How does a small protein grip a surface made mostly of loops, where charged groups, aromatic rings and exposed backbone sit side by side? Polar groups that lose their water need new partners, while greasy ones need close cover. That is the problem posed by this SCP-like protein from Strongyloidea nematodes.

The target, possibly one domain of the full protein: MTDNVRQKFLDVHNKYREMVAKGEAEDGLGGKAPKAARMFKLRYDCGLESTAVEYAKKCNYDHSPLEERSYAGENLYSSENPKMDKMQVAERAPEVWFEELKKYGVGQENVLTEKLWARPDTQIGHYTQMIWQSTRYIGCGVQHCPSQTLAVCHYSRGGNVMGEKIYDAGEPCSMCPLFDKCATTSEKLCLTE

The starting design, a 63-residue minibinder: MEIREVEIDGVRFLAEVWYNYDGDLILSIVAILDPTDDAPRAADHQFRLTPDGKLYAQKRMQN

Predicted complex (target, then binder):
């Protein structure tokens, strides 16, 4: 992992989190995903990167055991190109994960229910982890494998808790813990300390 | 982030204990400690205790 590749993963995640928080993301079940009142700007974490890199080296397109990633959340991406450029991976993997919102939709309730999760021939769990309100940290790894390029991202706190809100709906930053303010005047995300 | 041993209904767990922004107490279960096992078992659940005393058991999902 180089500084440029890790920064790309971080920036693309925060771009999508802000797009959702502003109410600009199309939902495949109709309309736009609701605005987010308490969406945190992710920070990059080298400990999460370490667990993601170690798992990516195994070249296994399956979820890692929870204890091997200190119970972080996990998103996986595989390209059939075993030599995919790592900067392209850092752009494309989050894009594919985020496209689940438009492709399959989540709905305005914005709660991860068993009914929502179990819809046949759908996949939303990469999107919901990317946008999970209580997630504040990310770290990723990319491995050129014999027959694939594998990307692994780890998230703390891990998301996708059944029965939880994905995020609190409302005016951006209106529920941020420090004076109901965004991290900056131009960004619609809460500060992660 | 601190892992603690906790007991719920006579069952021992290792859990990360924290408060969410709504004031709920979260027990992010990392292991179940069964005295008949050679080692702690991995777990994929958390408990959420609301300030009014309601307790929820919630599964962490993998895609």
């Amino acid at each position: 992992m180089t500084d440029n590749v890790r920064q790309k993963f971080l920036d693309v995640h925060n771009k999508y989190r802000e797009m959702v928080a502003k109410g600009e993301a199309e939902d495949g079940l109709g309309g736009k995903a609701p605005k987010a009142a308490r969406m945190f700007k992710l920070r990059y974490d080298c400990g999460l990167e370490s667990t993601a890199v170690e798992y990516a080296k195994k070249c296994n397109y399956d979820h890692s055991p929870l204890e091997e990633r200190s119970y972080a959340g996990e998103n996986l991406y595989s390209s059939e190109n075993p030599k995919m450029d790592k900067m392209q991976v850092a752009e494309r993997a989050p894009e594919v994960w985020f496209e689940e919102l438009k492709k399959y939709g989540v709905g305005q309730e914005n709660v991860l229910t068993e009914k929502l999760w179990a819809r046949p021939d759908t996949q939303i769990g990469h999107y919901t982890q990317m946008i999970w309100q209580s997630t504040r940290y990310i770290g990723c790894g990319v491995q050129h494998c014999p027959s694939q390029t594998l990307a692994v991202c780890h998230y703390s706190r891990g998301g996708n808790v059944m029965g939880e809100k994905i995020y609190d709906a409302g005016e951006p930053c209106s529920m941020c813990p420090l004076f109901d303010k965004c991290a900056t005047t131009s960004e619609k995300l809460c500060l992660t300390e | 982030m601190e892992i603690r041993e906790v007991e719920i209904d006579g069952v021992r767990f290792l859990a990360e204990v924290w408060y969410n922004y709504d004031g709920d107490l979260i027990l992010s279960i990392v292991a179940i400690l069964d005295p008949t096992d050679d080692a702690p078992r991995a777990a994929d659940h958390q408990f959420r205790l609301t300030p009014d005393g309601k307790l929820y058991a919630q599964k962490r999902m993998q895609n």

Every structure here is computed, and every rise, fall or lack of change in binding is an estimate, not a measurement. Edited residues always belong to the binder, and the partners they contact belong to the target.

## Two charged positions

What happens on changing aspartate 22 to phenylalanine and arginine 48 to tyrosine? The originals form salt bridges with the target's Arg38 and Glu164, respectively, though Asp22 also lies near the like-charged Asp168.

Predicted binding is reduced, and the variant has no reliable placement. Giving up both charge pairs is a plausible cause.

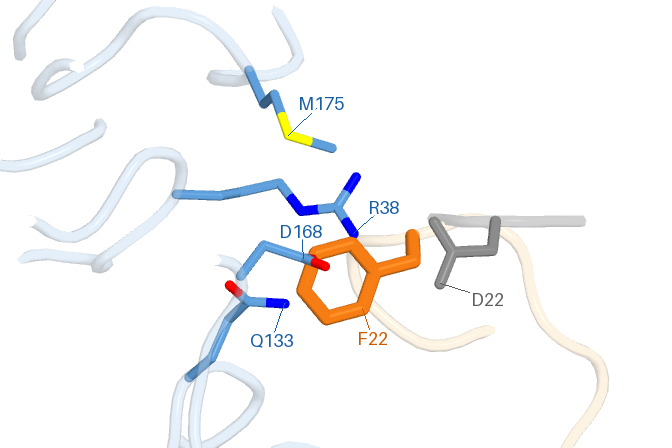
Aspartate 22 to phenylalanine, overlaid on the earlier pose near the target's Arg38 and Asp168, with the old side chain gray, the new one orange and target residues blue. Each close-up shows one of several predicted models, with close polar atoms joined by dashes; a bond that most other predictions lack is treated as absent in the text.

## Positions 59 and 62

How about lysine 59 to leucine with glutamine 62 to serine? Lys59 pairs backbone to backbone with the target's Met162, while Gln62 rests against His63 and hydrogen-bonds to Arg69.

This variant is a poorer predicted binder, with an uncertain pose. Leucine can still make backbone bonds, so suspicion falls on serine, which may be too short to reach Arg69.

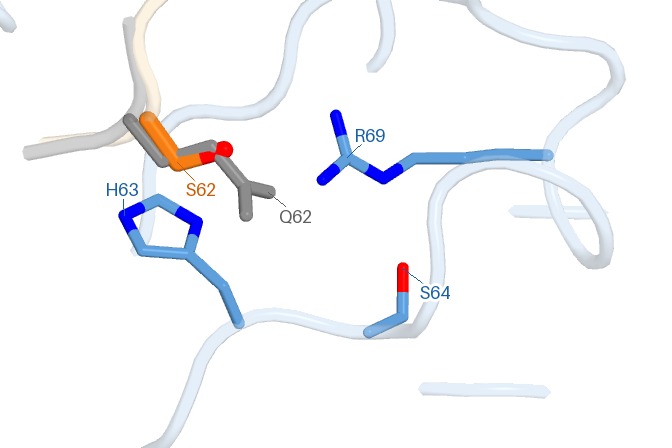
Glutamine 62 to serine, beside the target's His63 and Arg69.

## A strand and the tail

What follows from valine 30 to phenylalanine, arginine 60 to serine and asparagine 63 to serine? Val30 and Arg60 both contact the target's Tyr71. The binder's terminal Asn63 nestles against the target's Trp117, Gly125 and His126, hydrogen-bonding to His63 and the Gly125 backbone.

Predicted affinity is much lower, and no convincing complex emerges. The serines may leave gaps while phenylalanine crowds Tyr71.

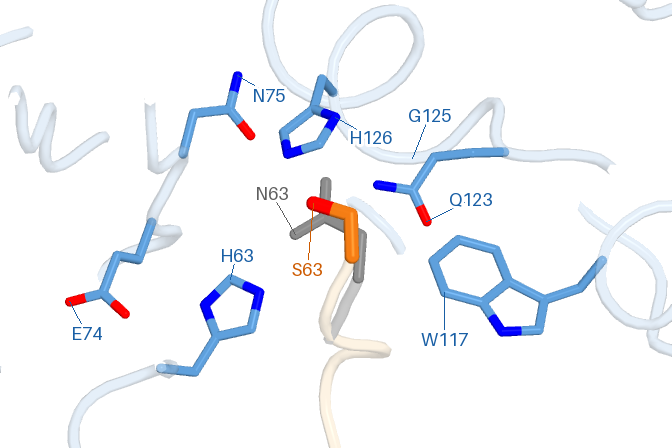
Asparagine 63 to serine, among the target's His63, Trp117, Gly125 and His126.

## Two isoleucines

What if we change arginine 48 to isoleucine and glutamine 58 to isoleucine? Both originals bond to the target's Glu164, and Gln58 also lies against Val161 and hydrogen-bonds to the Met162 backbone.

The variant is expected to be a weaker binder, and its position is unresolved. Isoleucine's hydrocarbon side chain probably leaves these polar groups without partners.

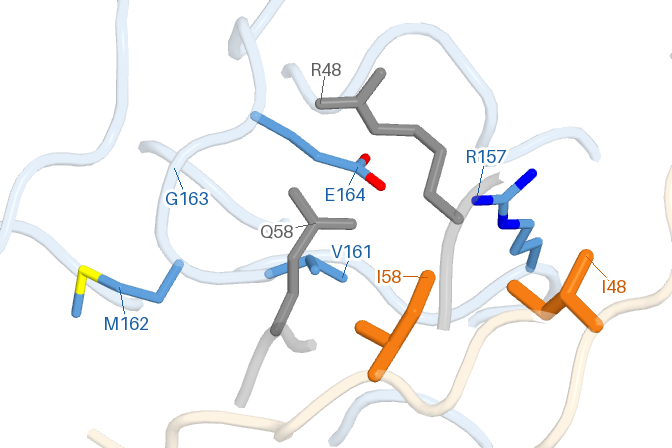
Glutamine 58 to isoleucine and arginine 48 to isoleucine, near the target's Val161, Met162 and Glu164.

## Helix, strand and tail

How does alanine 43 to isoleucine combine with glutamine 58 to tyrosine and asparagine 63 to serine? Ala43, in the binder's helix, grazes the target's Leu66 and Tyr71. Gln58 bonds to Met162 and Glu164, and Asn63 to the target's His63 and Gly125.

Predicted binding is reduced, again without a dependable pose. Removing two hydrogen-bonding amides may be responsible.

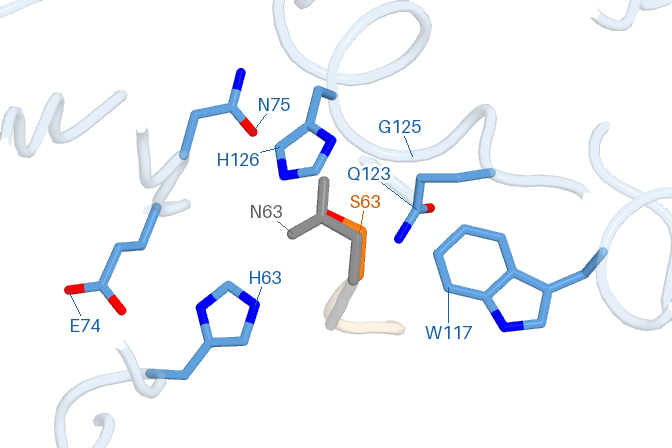
Asparagine 63 to serine, with the target's His63, Gly125 and His126 nearby.

## Positions 31, 42 and 62

What comes of alanine 31 to glycine, alanine 42 to threonine and glutamine 62 to glutamate? Ala31 has no steady partner, Ala42 brushes the target's Glu67 and Tyr71, and Gln62 contacts His63 and Arg69.

Predicted binding is greatly improved, making this the best design so far. Glu62 stays against His63 and forms a salt bridge with Arg69, while Gly31 skims Tyr71 and Thr42 makes no lasting contact. Elsewhere, the binder's Trp18 gains the target's Ser134, Tyr21 trades Phe40 and Arg136 for Met175, and Asp22 loses Arg38.

Glutamate adds a complementary charge at glutamine's length. That is an attractive explanation, although three edits arrive together.

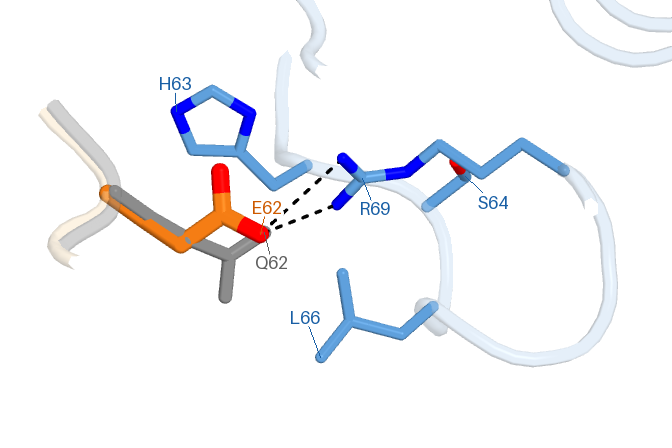
Glutamine 62 to glutamate, next to the target's His63 and Arg69.

## Two loop residues

What about tyrosine 21 to methionine with glutamate 62 to histidine? Tyr21 lies against the target's Arg38 and Met175, and Glu62 touches His63 and pairs with Arg69.

The result is a far poorer predicted binder. Met21 contacts Arg38 and Phe40, and His62 sits against Leu66. The Arg69 salt bridge is gone, as is binder Asp22's bridge to the target's Lys165, and these losses probably outweigh the new hydrogen bonds made by binder Asn63.

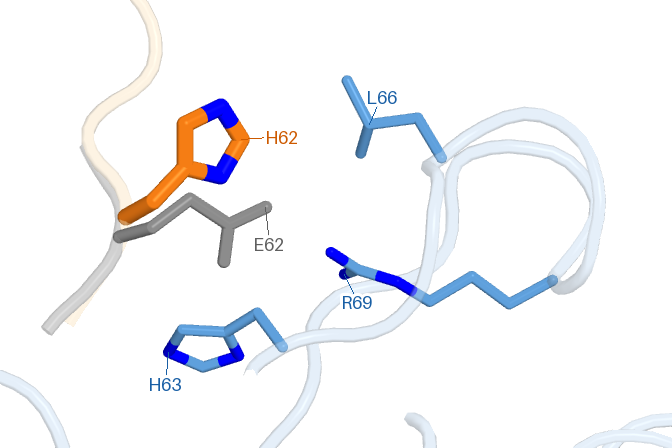
Glutamate 62 to histidine, near the target's His63, Leu66 and Arg69.

## Positions 30, 46 and 61

How does the design respond to valine 30 to leucine, glutamine 46 to glutamate and methionine 61 to proline? Val30 now only grazes the target's Ser70 and Tyr71, and Gln46 touches Val161 and hydrogen-bonds to Glu164. Met61 covers Trp117 and Met162 and pairs with the Asn160 backbone.

Predicted affinity is sharply lower, with no trustworthy pose. Proline lacks a backbone NH and could disrupt that pairing, while Glu46 may repel Glu164.

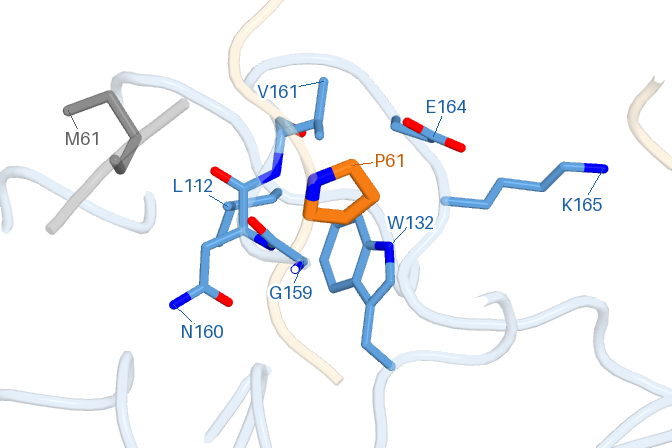
Methionine 61 to proline, superimposed on the earlier pose near the target's Asn160 and Val161.

## Around the target's Tyr71

What is the effect of glycine 31 to leucine and arginine 60 to phenylalanine? Gly31 lightly touches Tyr71, while Arg60 hydrogen-bonds to its backbone despite lying near the target's positive Arg69.

This variant is expected to be a much weaker binder and cannot be placed with confidence. Phenylalanine cannot replace arginine's hydrogen bond, and leucine may not fit.

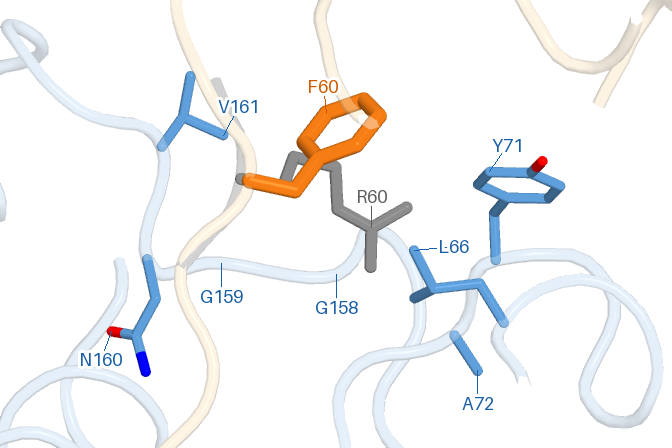
Arginine 60 to phenylalanine, beside the target's Tyr71 and Ala72.

## Three hydrophobic edits

What happens with aspartate 22 to tryptophan, isoleucine 32 to phenylalanine and glutamine 46 to methionine? Asp22 pairs with the target's Lys165, Ile32 leans on Tyr71, and Gln46 contacts Val161 and Glu164.

Predicted binding is heavily reduced, and the binding geometry is unclear. The likely cost is exchanging a salt bridge and a hydrogen bond for greasy bulk.

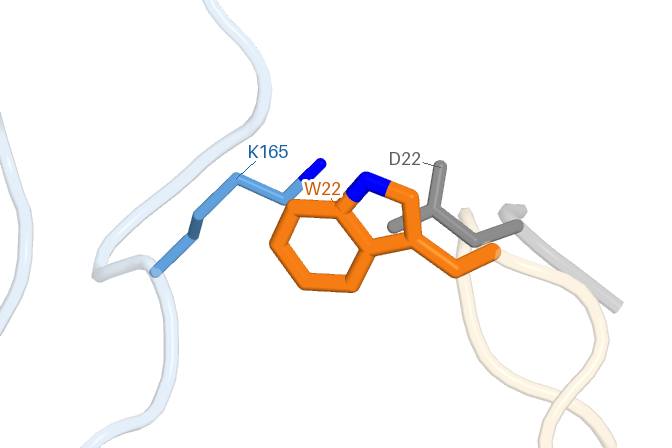
Aspartate 22 to tryptophan, laid over the earlier pose by the target's Lys165.

## At the rim

Do proline 35 to glutamate and threonine 42 to leucine matter? Pro35 just brushes the target's Glu67, and Thr42 has no steady partner.

The variant is a better predicted binder, and both edits are carried forward. Neither new residue holds a contact with the target, so the interface does not explain the gain.

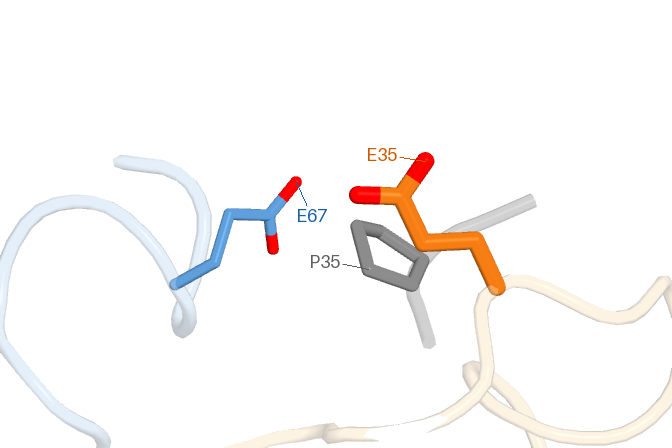
Proline 35 to glutamate, with the target's Glu67.

## Three aromatic edits

What do tryptophan 18 to tyrosine, tyrosine 21 to tryptophan and isoleucine 32 to tryptophan do? Trp18 sits against the target's Ser134 and Arg157, Tyr21 against Arg38 and Met175, and Ile32 against Tyr71.

Predicted affinity is far lower. Tyr18 hydrogen-bonds to Arg157 but loses Ser134, Trp21 keeps the same partners, and Trp32 reaches Glu67 as well as Tyr71. The binder's Ala43 loses Tyr71, and its hydrogen bond to Glu164 passes from Gln58 to Gln46, hinting that the new rings disturb the fit.

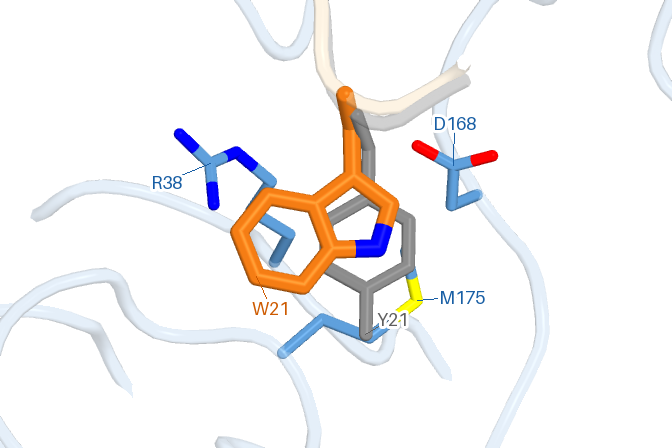
Tyrosine 21 to tryptophan, near the target's Arg38 and Met175.

## Longer side chains

What if the edits are aspartate 22 to glutamate, valine 30 to leucine and alanine 43 to phenylalanine? Asp22 pairs with the target's Lys165, Val30 skims Ser70 and Tyr71, and Ala43 rests on Tyr71.

A much weaker binder is expected. All three keep their partners and binder Ile29 gains Tyr71, but binder Asn63 loses its hydrogen bond to Gly125. The added bulk may shift the binder, though the contacts hardly account for so large a drop.

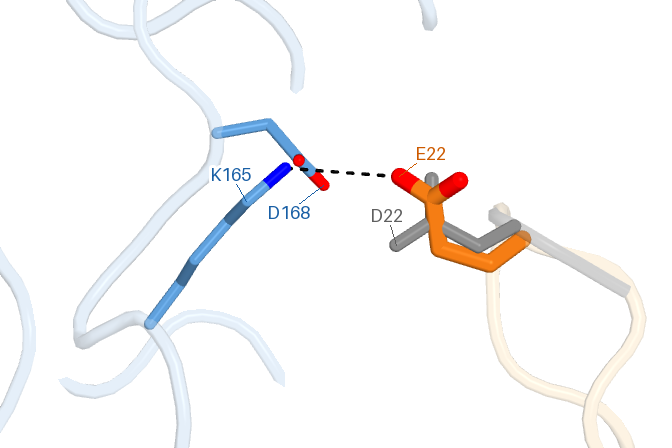
Aspartate 22 to glutamate, by the target's Lys165 and Asp168.

## Moving an arginine

What results from aspartate 44 to tyrosine, arginine 48 to isoleucine and glutamine 58 to arginine? Asp44 grazes the target's Leu66, Arg48 pairs with Glu164, and Gln58 hydrogen-bonds to Glu164 and the Met162 backbone.

Predicted binding is greatly reduced. Tyr44 and Ile48 make no steady contact, and Arg58 takes over the Glu164 salt bridge without bonding to Met162. One arginine apparently cannot do the work of both original residues.

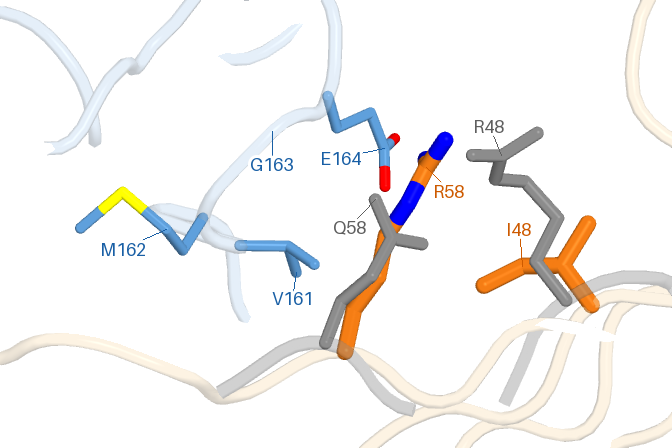
Glutamine 58 to arginine and arginine 48 to isoleucine, facing the target's Val161, Met162 and Glu164.

## Positions 16, 37 and 47

How do glutamate 16 to aspartate, aspartate 37 to glutamate and phenylalanine 47 to tyrosine fare? Only Glu16 steadily touches the target, forming a salt bridge with Arg157.

Predicted affinity is higher, and this becomes the best design so far. Asp16 keeps the bridge, the other two stay clear, and binder Ile32 loses Tyr71. A shorter acid might hold Arg157 with less flexibility to give up, but the contacts leave the cause open.

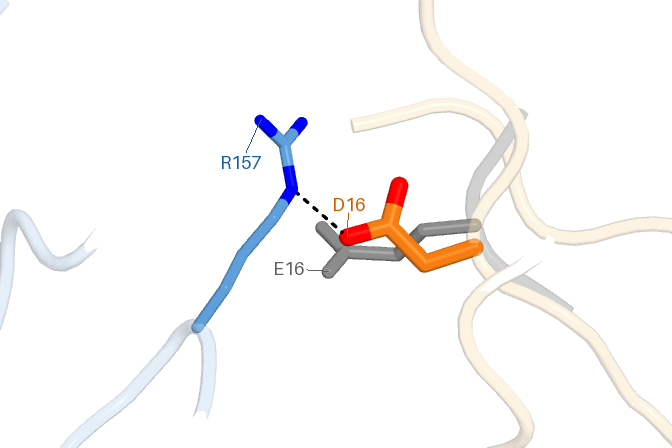
Glutamate 16 to aspartate, alongside the target's Arg157.

## Positions 1, 16 and 21

What about methionine 1 to phenylalanine, aspartate 16 to leucine and tyrosine 21 to phenylalanine? Met1 brushes the target's Ser156 and Arg157, Asp16 pairs with Arg157, and Tyr21 contacts Arg38 and Met175.

This is a much poorer predicted binder. Phe1 grazes Arg157 and Phe21 keeps its partners, but Leu16 touches Arg157 without a salt bridge. The binder's Asp22 also loses Lys165, and Trp18 loses Ser134. The two missing charge pairs are the likeliest reason.

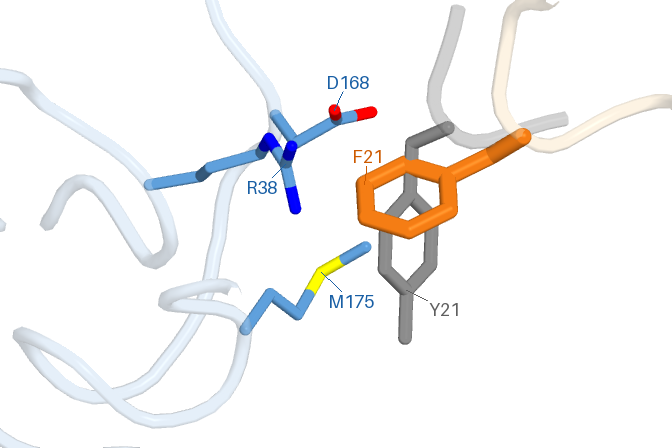
Tyrosine 21 to phenylalanine, near the target's Arg38 and Met175.

## Neighbors in the tail

What follows from methionine 61 to lysine and glutamate 62 to threonine? Met61 contacts the target's Trp117, Met162 and Asn160 backbone, while Glu62 touches His63 and pairs with Arg69.

Predicted binding is reduced. Lys61 retains methionine's contacts and adds a salt bridge to Glu114, but Thr62 keeps only His63. The new charge pair seemingly fails to make up for the lost one.

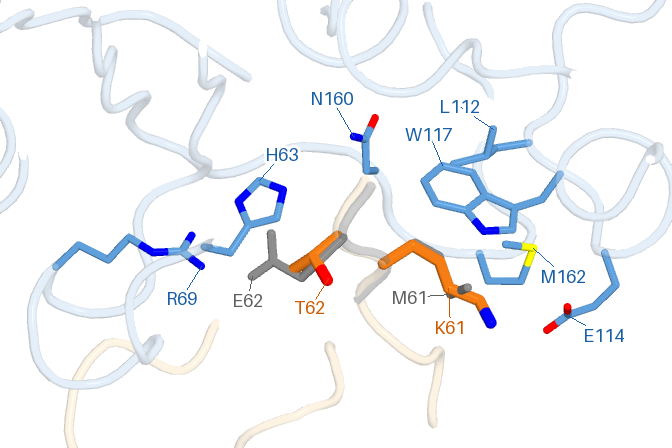
Methionine 61 to lysine and glutamate 62 to threonine, among the target's His63, Arg69, Glu114, Trp117 and Met162.

## What this target wants

The best design overall carries Asp16, Gly31, Glu35, Glu37, Leu42, Tyr47 and Glu62. It is a far better predicted binder than the starting design, with a confidently modelled interface.

Its sequence: MEIREVEIDGVRFLADVWYNYDGDLILSIVGILDETEDAPRLADHQYRLTPDGKLYAQKRMEN

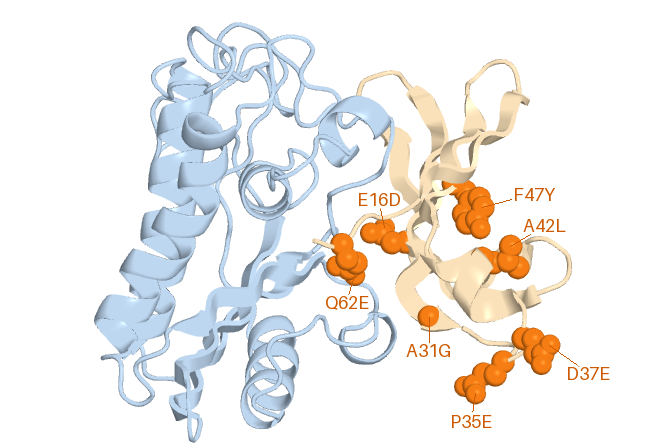
The final complex, with the target pale blue, the binder pale orange and side chains that differ from the start as orange spheres.

No edit was tested alone, so the lessons are inferences. The predictions favor matched charges: binder Glu62 against the target's Arg69, Asp16 against Arg157, Asp22 against Lys165 and Arg48 against Glu164.

They also favor keeping the binder's last strand and tail in place. Gln58 supplies an amide for the target's Met162 and Glu164, Arg60 bonds to the Tyr71 backbone, and the backbones of Lys59 and Met61 pair with Met162 and Asn160. Met61 covers Trp117, and the amide-bearing Asn63 fits against Gly125 and His126. Elsewhere on the binder, the favored rings are Trp18, on the target's Arg157, and Tyr21, on Arg38 and Met175.

The predictions argue against replacing the charged and hydrogen-bonding residues with hydrophobic ones, putting proline at binder position 61, or enlarging binder positions 30, 31, 32 and 43 around the target's Tyr71.